Mutations at the interface of a minibinder and a Burkholderia CdiI domain protein

The starting design is a 92-residue helical minibinder against a CdiI immunity protein domain-containing protein from Burkholderia. All structures and binding effects described here come from a prediction model, not from experiments.

Target sequence: MKINAQEYPQLFNLLGSYLGQDSDIWGNNFDEIVTLYKNENTEEDVLALLHELNLLQERLGPALDDEFLKSYGHDFNPTLWGFTTASFFDALRKKLQ

Starting design: SEKKEAFFALLGAVRFLRRNPKSLEAAYSVVDVLKIFEEKGIQVSEQALEKLKEFIEENLLKDKIPQTVAKRWLRMIEKAMIKIEEEKKKRQ

Modelled complex:
Amino acid sequence: MKINAQEYPQLFNLLGSYLGQDSDIWGNNFDEIVTLYKNENTEEDVLALLHELNLLQERLGPALDDEFLKSYGHDFNPTLWGFTTASFFDALRKKLQ
Amino acid sequence: SEKKEAFFALLGAVRFLRRNPKSLEAAYSVVDVLKIFEEKGIQVSEQALEKLKEFIEENLLKDKIPQTVAKRWLRMIEKAMIKIEEEKKKRQ
Repeated sequence: MKINAQEYPQLFNLLGSYLGQDSDIWGNNFDEIVTLYKNENTEEDVLALLHELNLLQERLGPALDDEFLKSYGHDFNPTLWGFTTASFFDALRKKLQ
Repeated sequence: SEKKEAFFALLGAVRFLRRNPKSLEAAYSVVDVLKIFEEKGIQVSEQALEKLKEFIEENLLKDKIPQTVAKRWLRMIEKAMIKIEEEKKKRQ
């Protein structure tokens, strides 16, 4: 199942503008960078992001890790930060909820 | 939104400067984006401004960018921070 990035615009923004290449400009760790994302975006944007994570995880189930890396791995590879894709989503939920 | 596009442009300008630290074109691209923020009344967070300030100060200390551009950048960041503090006081 291929991820259509147009269906997940908030995730695209998070990965492209905050967690992708040169993310160290914004912070030295995951928590610091995600805090910046939260401060730069509206509560509505954050809620939409969290909804996108739920939709993607439900849709892909066991295929989540492989399909996420195929679609986003060039911009952001969670394994380089010590995450699976699922634990990355959980870390986002913990920080943003 | 207008803020998301402006922030993406800012990141692009910072990336350009980081990869071309002695380029006046790259240094002025950041100034140009900050001018757009000011002209359109778009506010970035205090945290983002602090990170941008740290970035320019590091590059100035390493003598990677011209001092006149660094001073202009820092002045624009300071002005934006003052505006954020004024808005915080109004909401209290």

The binder's first helix supplies most of the interface. At one end, Lys3 and Lys4 form salt bridges with target Glu40 and Asp45. In the middle, Phe7 and Leu11 lie against target Trp26, and Val14 meets target Ile25. Further along, Arg15, Arg18 and Arg19 pair with target Asp22, and Arg18 also reaches target Asp24. Ser45 in a loop and Gln47, Lys51 and Leu52 in helix 3 add a second patch.

Each mutant is compared with the parent, meaning the best design so far. Residues belong to the binder unless marked as the target's.

1. Phe8 to Asn with Ser45 to Pro gives a far better predicted binder and becomes the parent. In helix 1, Asn8 hydrogen-bonds to target Ser17, which Phe only grazes. Pro45 trades serine's contacts with target Asn39 and Glu40 for nonpolar contact with target Trp26. The pose shifts, bringing Leu10 against that tryptophan too. Neither mutation can be credited alone.

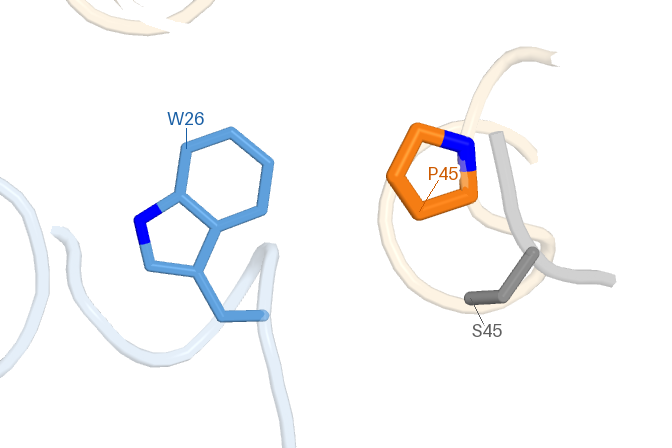
Ser45 to Pro beside target Trp26, with the old binder overlaid on the new pose; the old side chain is gray, the new one orange and the target blue. These views use one predicted model apiece and draw its polar contacts as dashes; the text follows the consensus of the predictions, so the two can differ.

2. Arg18 to Gln is much less likely to bind, by the model. Arg18 bridges target Asp22 and Asp24, and the mutant has no reliable placement. A shorter, neutral amide probably cannot satisfy this acidic pair.

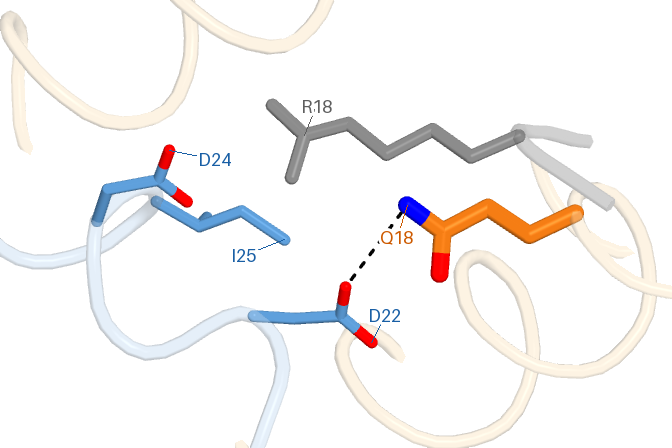
Arg18 to Gln, with target Asp22, Asp24 and Ile25.

3. Leu11 to Lys is expected to reduce affinity sharply. Leu rests on target Ser17, while Lys adds hydrogen bonds to the backbone of target Gly16, Gly20 and Gln21. Arg15 loses its own bond to target Gly16, however, and partly burying a charge may cost more than the new bonds return.

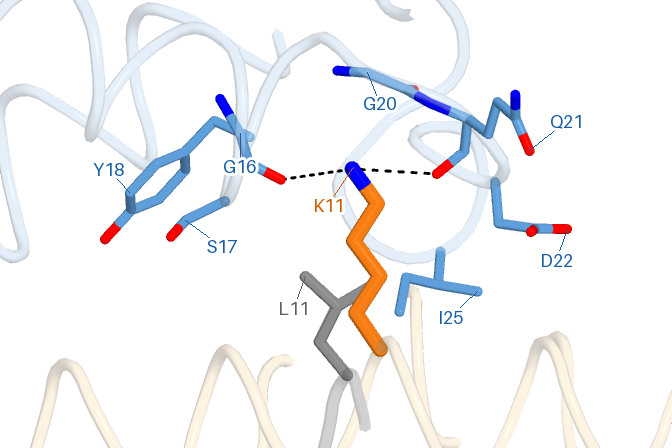
Leu11 to Lys among target Gly16, Ser17, Gly20 and Gln21.

4. Ala48 to Leu makes a far poorer predicted binder. This helix 3 alanine sits against target Ile25, close enough for their backbones to hydrogen-bond. The model cannot place the mutant with confidence, which suggests that leucine is too bulky for so close an approach.

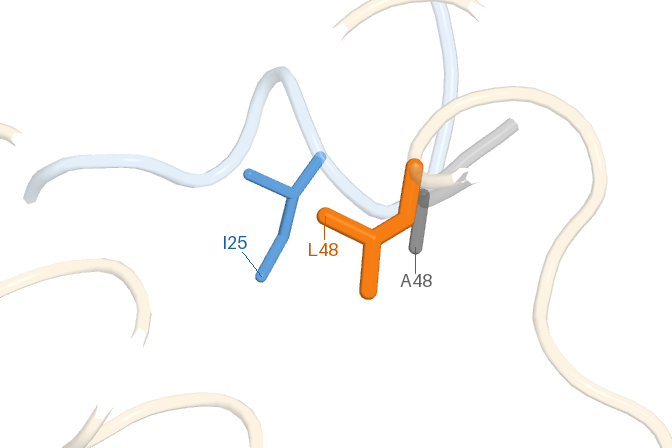
Ala48 to Leu next to target Ile25.

5. With Arg18 to Glu, binding is much less likely, by the model. No dependable pose emerges. The mutation replaces the positive partner of target Asp22 and Asp24 with another carboxylate, presumably turning attraction into repulsion.

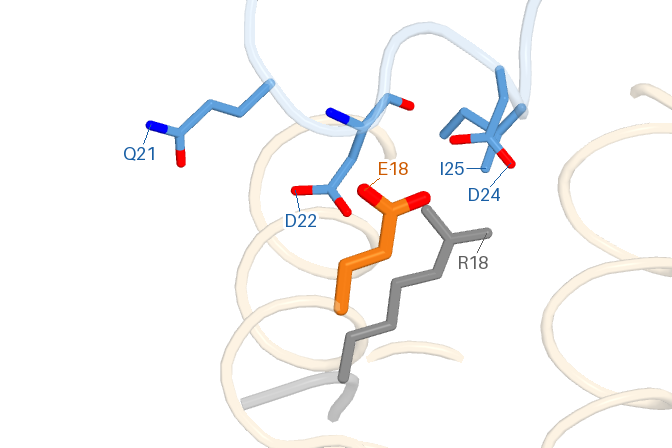
Arg18 to Glu, overlaid on the parent's pose, near target Asp22 and Asp24.

6. Phe7 to Arg is a poorer predicted binder. Phe contacts target Trp26, Leu36 and Glu40. Arg loses the leucine contact and forms a salt bridge with target Glu40, while Lys3 loses its own. The apparent result is a swap of charge partners at the expense of hydrophobic packing.

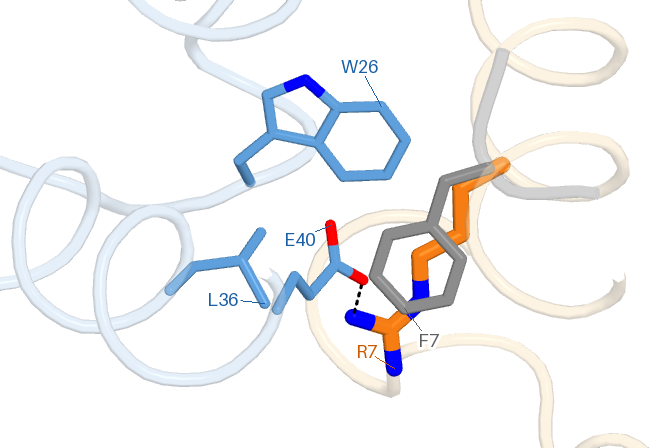
Phe7 to Arg, with target Trp26, Leu36 and Glu40.

7. Val14 to Arg is expected to reduce affinity greatly. Valine makes a compact nonpolar contact with target Ile25, and the mutant's position is uncertain. A long, charged side chain probably fits this spot badly, even with target aspartates nearby.

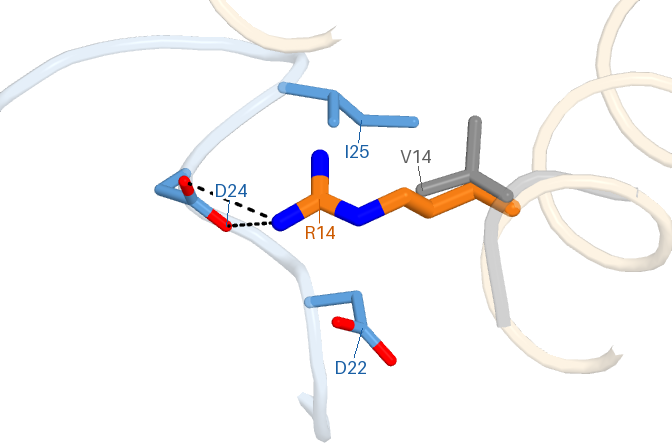
Val14 to Arg near target Asp22, Asp24 and Ile25.

8. Leu11 to Tyr is expected to enhance affinity, and it is carried forward. Where Leu meets only target Ser17, Tyr also covers target Gly16, Gly20, Asp22 and Trp26, and hydrogen-bonds to the backbone of target Gly20, Gln21 and Asp22. Arg15 gives up its bonds to the target backbone. Tyrosine seems to suit this loop by offering hydrogen bonding with a broad ring and none of lysine's charge.

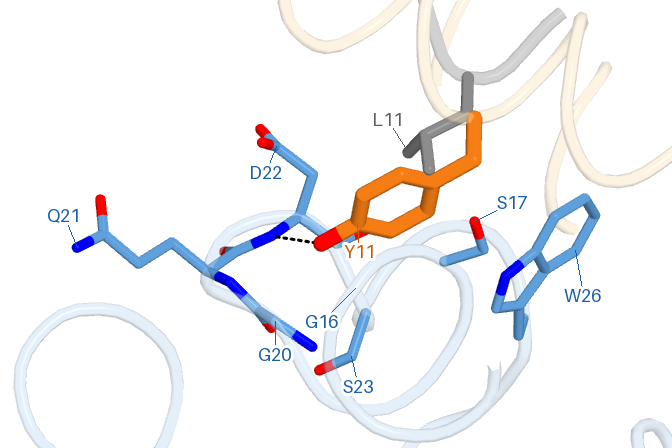
Leu11 to Tyr among target Ser17, Gly20, Gln21, Asp22 and Trp26.

9. Phe7 to Arg, now on the Tyr11 parent, is a much poorer predicted binder. This time Arg keeps phenylalanine's neighbors, hydrogen-bonds to target Ser17 and Tyr18, and pairs with target Glu40. Lys3 again loses that salt bridge. The added bonds may not repay the cost of putting a charge in a largely nonpolar site.

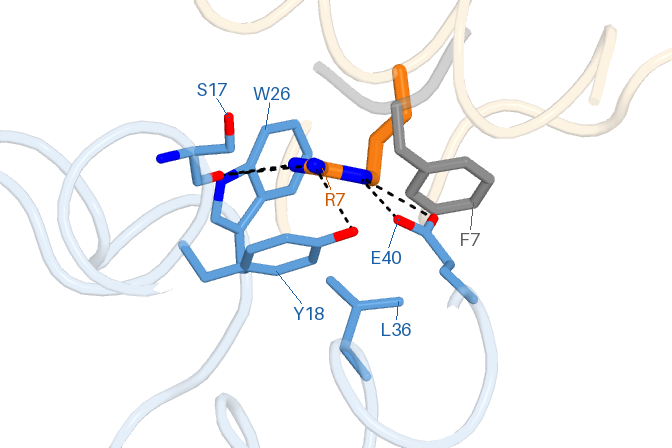
Phe7 to Arg, with target Ser17, Tyr18, Trp26, Leu36 and Glu40.

10. Lys4 to His with Ala48 to Gln is far less likely to bind, by the model. The parent's Lys4 engages target Gln10, Asn41 and Asp45, but the mutant has no trustworthy pose. Lost charge at position 4, crowding of target Ile25 by Gln48, or both could be responsible.

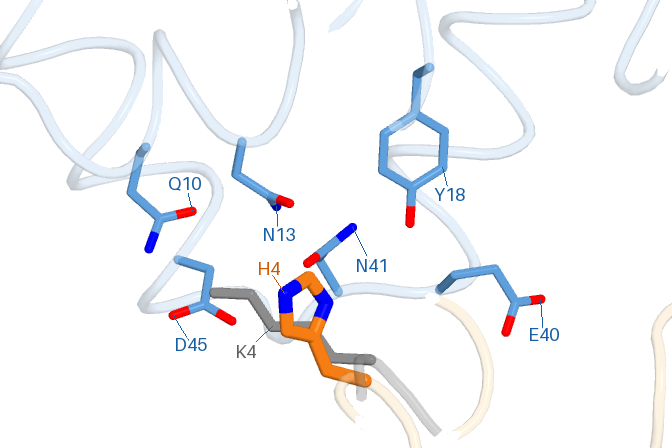
Lys4 to His near target Gln10, Asn41 and Asp45.

11. Val14 to Ile yields a far poorer predicted binder. Just one extra carbon at the contact with target Ile25 leaves the model unsure where the binder sits. Together with the arginine result, this suggests a tight size limit.

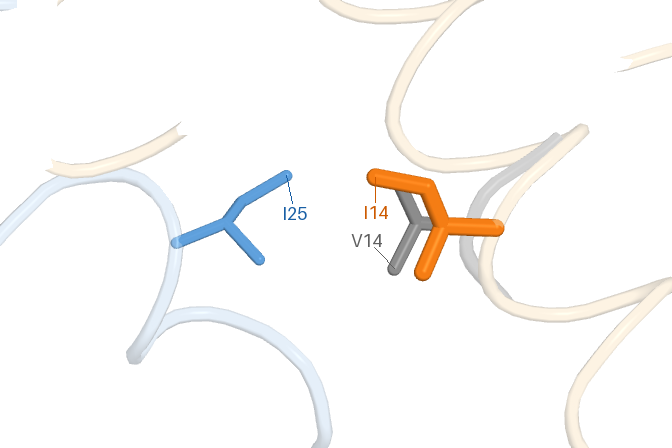
Val14 to Ile, overlaid on the parent's pose, beside target Ile25.

12. Arg18 to Lys with Arg19 to Pro is expected to reduce affinity severely. Both arginines pair with target Asp22, and Arg19 also hydrogen-bonds to target Gln21. The mutant finds no convincing arrangement. Lysine has less reach and proline can disrupt a helix, but their effects cannot be separated here.

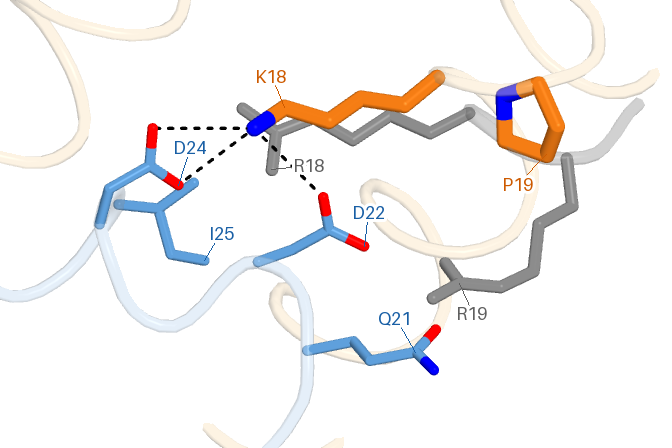
Arg18 to Lys and Arg19 to Pro, with target Gln21, Asp22 and Asp24.

13. Arg18 to Met leaves the design much less likely to bind, by the model. Methionine is long and flexible but cannot form salt bridges with target Asp22 and Asp24, and the pose is again unresolved. Length without positive charge appears insufficient.

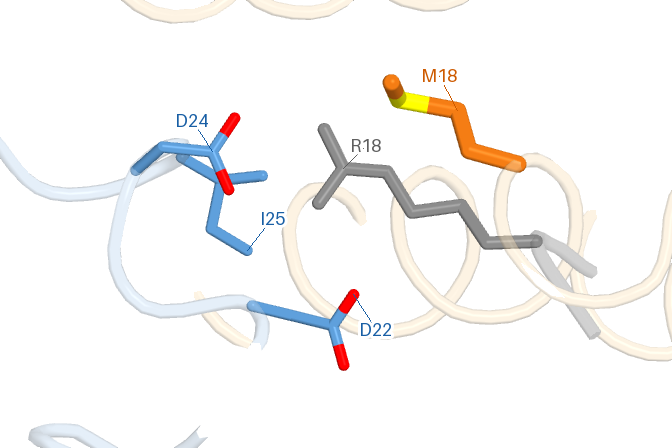
Arg18 to Met, overlaid on the parent's pose, near target Asp22 and Asp24.

14. Gln47 to Asn is a far poorer predicted binder. The shorter amide keeps the hydrogen bonds to target Asn28 and the backbone of target Asp24, but leans on target Ile25 instead of Gly27. Lys4 loses its bond to target Gln10. These modest changes do not explain so large a drop.

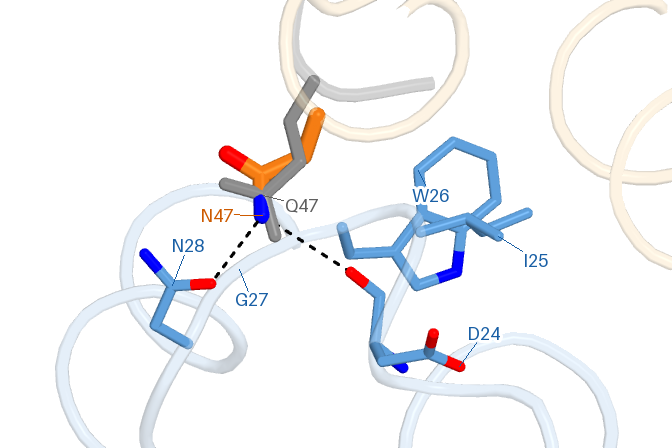
Gln47 to Asn along target Asp24 through Asn28.

15. Tyr11 to His with Arg15 to Asn is expected to cut affinity substantially. No reliable complex is modelled. Tyr11 fits extensively against the target loop, whereas Arg15 only brushes target Asp22, so losing tyrosine is a plausible cause, though the pair does not isolate it.

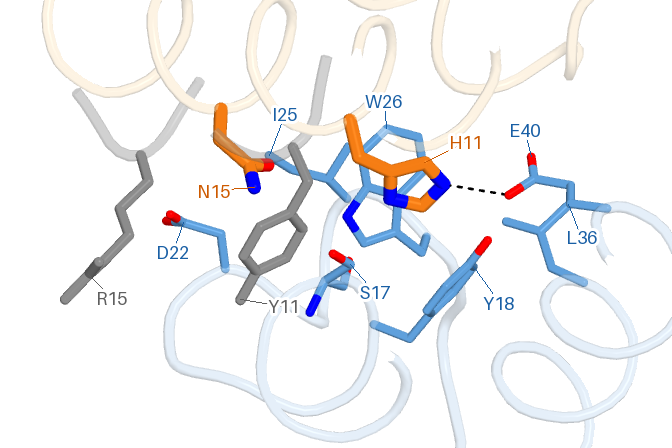
Tyr11 to His and Arg15 to Asn, with target Ser17, Asp22, Ile25 and Trp26.

16. Trp73 to Leu is more likely to bind, by the model, and becomes the parent. Neither side chain at this helix 4 position contacts the target consistently, and Lys51 loses a salt bridge with target Asp24. The contacts do not account for the gain; an effect on the binder's own fold is possible.

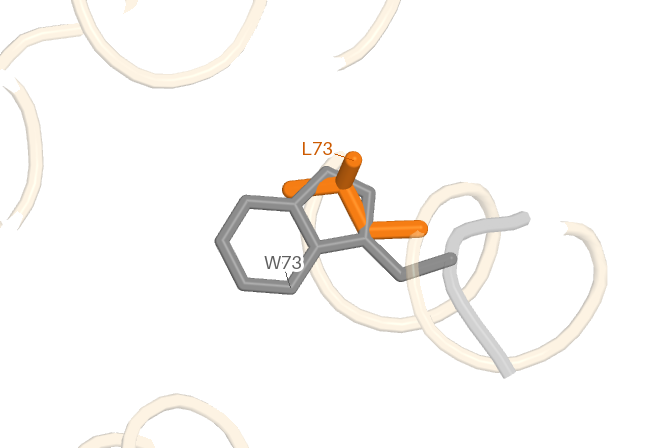
Trp73 to Leu, with no target residue close enough to draw.

17. Tyr11 to Leu with Gln47 to Asn gives a much poorer predicted binder. Leu still touches target Ser17, Ile25 and Trp26 but lacks tyrosine's hydrogen bonds to the loop, while Asn47 retains glutamine's contacts. Each residue is disfavored in an earlier single comparison, so both probably contribute.

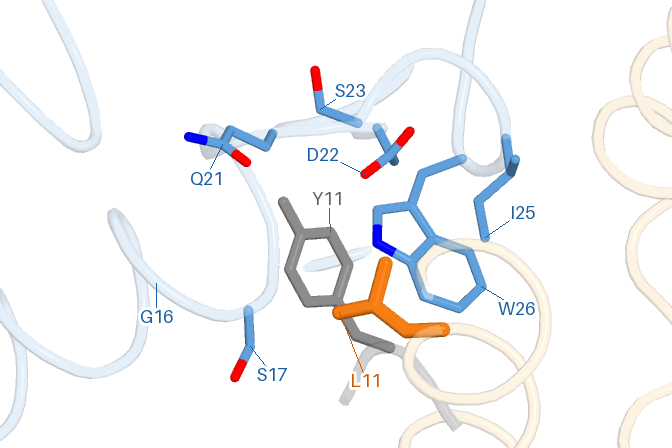
Tyr11 to Leu among target Ser17, Asp22, Ile25 and Trp26.

18. Lys51 to Met is expected to reduce affinity strongly. Lys51 lies against target Asp24 and Ile25, and the mutant cannot be placed reliably. Although this parent has no salt bridge there, a positive charge may still help beside the acidic loop.

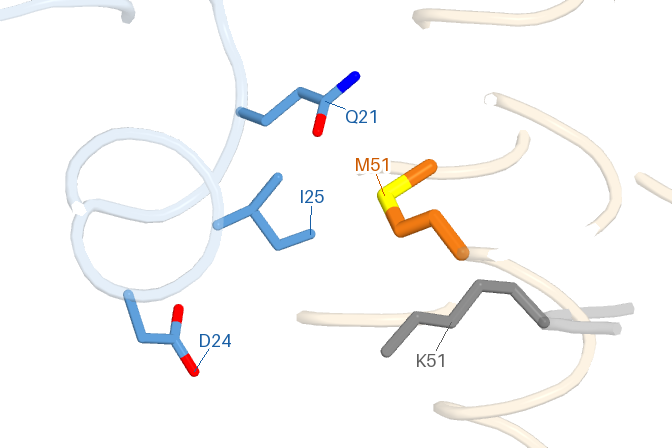
Lys51 to Met near target Gln21, Asp24 and Ile25.

19. Tyr11 to Arg with Arg18 to Lys is far less likely to bind, by the model. The mutant replaces both the ring against the target loop and the arginine spanning target Asp22 and Asp24, and it settles into no clear pose. Either loss could matter.

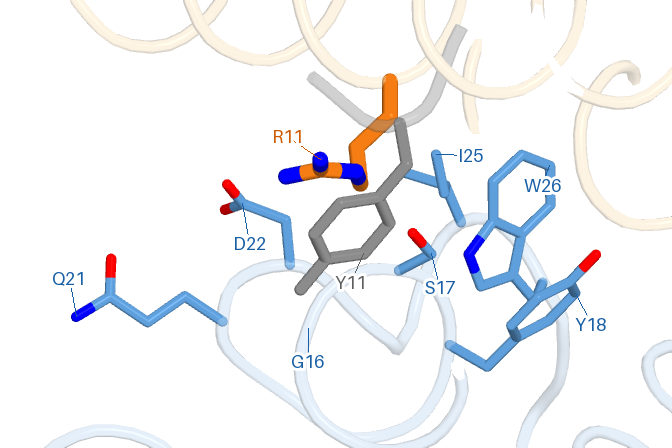
Tyr11 to Arg, with target Ser17, Gln21, Asp22 and Trp26.

The best design overall is mutant 16, which carries Phe8 to Asn, Leu11 to Tyr, Ser45 to Pro and Trp73 to Leu. It is a far better predicted binder than the start, with a confidently modelled interface.

Final design: SEKKEAFNALYGAVRFLRRNPKSLEAAYSVVDVLKIFEEKGIQVPEQALEKLKEFIEENLLKDKIPQTVAKRLLRMIEKAMIKIEEEKKKRQ

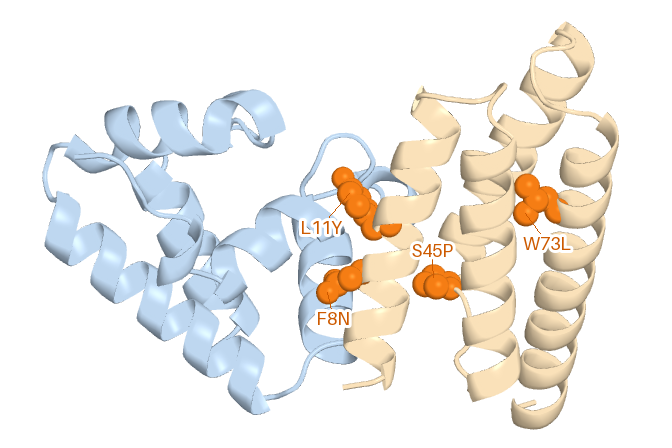
The final complex, with the target pale blue, the binder pale orange and side chains that differ from the start as orange spheres.

The predictions favor close nonpolar packing around target Ile25, Trp26 and Leu36, supplied by an aromatic Phe7, a compact Val14 and a small Ala48, alongside Leu10 and Pro45. They prefer tyrosine at position 11, combining a ring with hydrogen bonds to the target backbone, and glutamine over asparagine at 47. Asn8 and Pro45 are supported only as a pair, and Leu73 is favored away from the interface.

Around that center, the model favors positive charge, most clearly Arg18 across target Asp22 and Asp24 and Lys51 nearby, with Lys3, Lys4 and Arg19 making further salt bridges. It disfavors neutralizing position 18 or 51, enlarging 14 or 48, and placing positive charge at 7 or 11, even when that adds hydrogen bonds.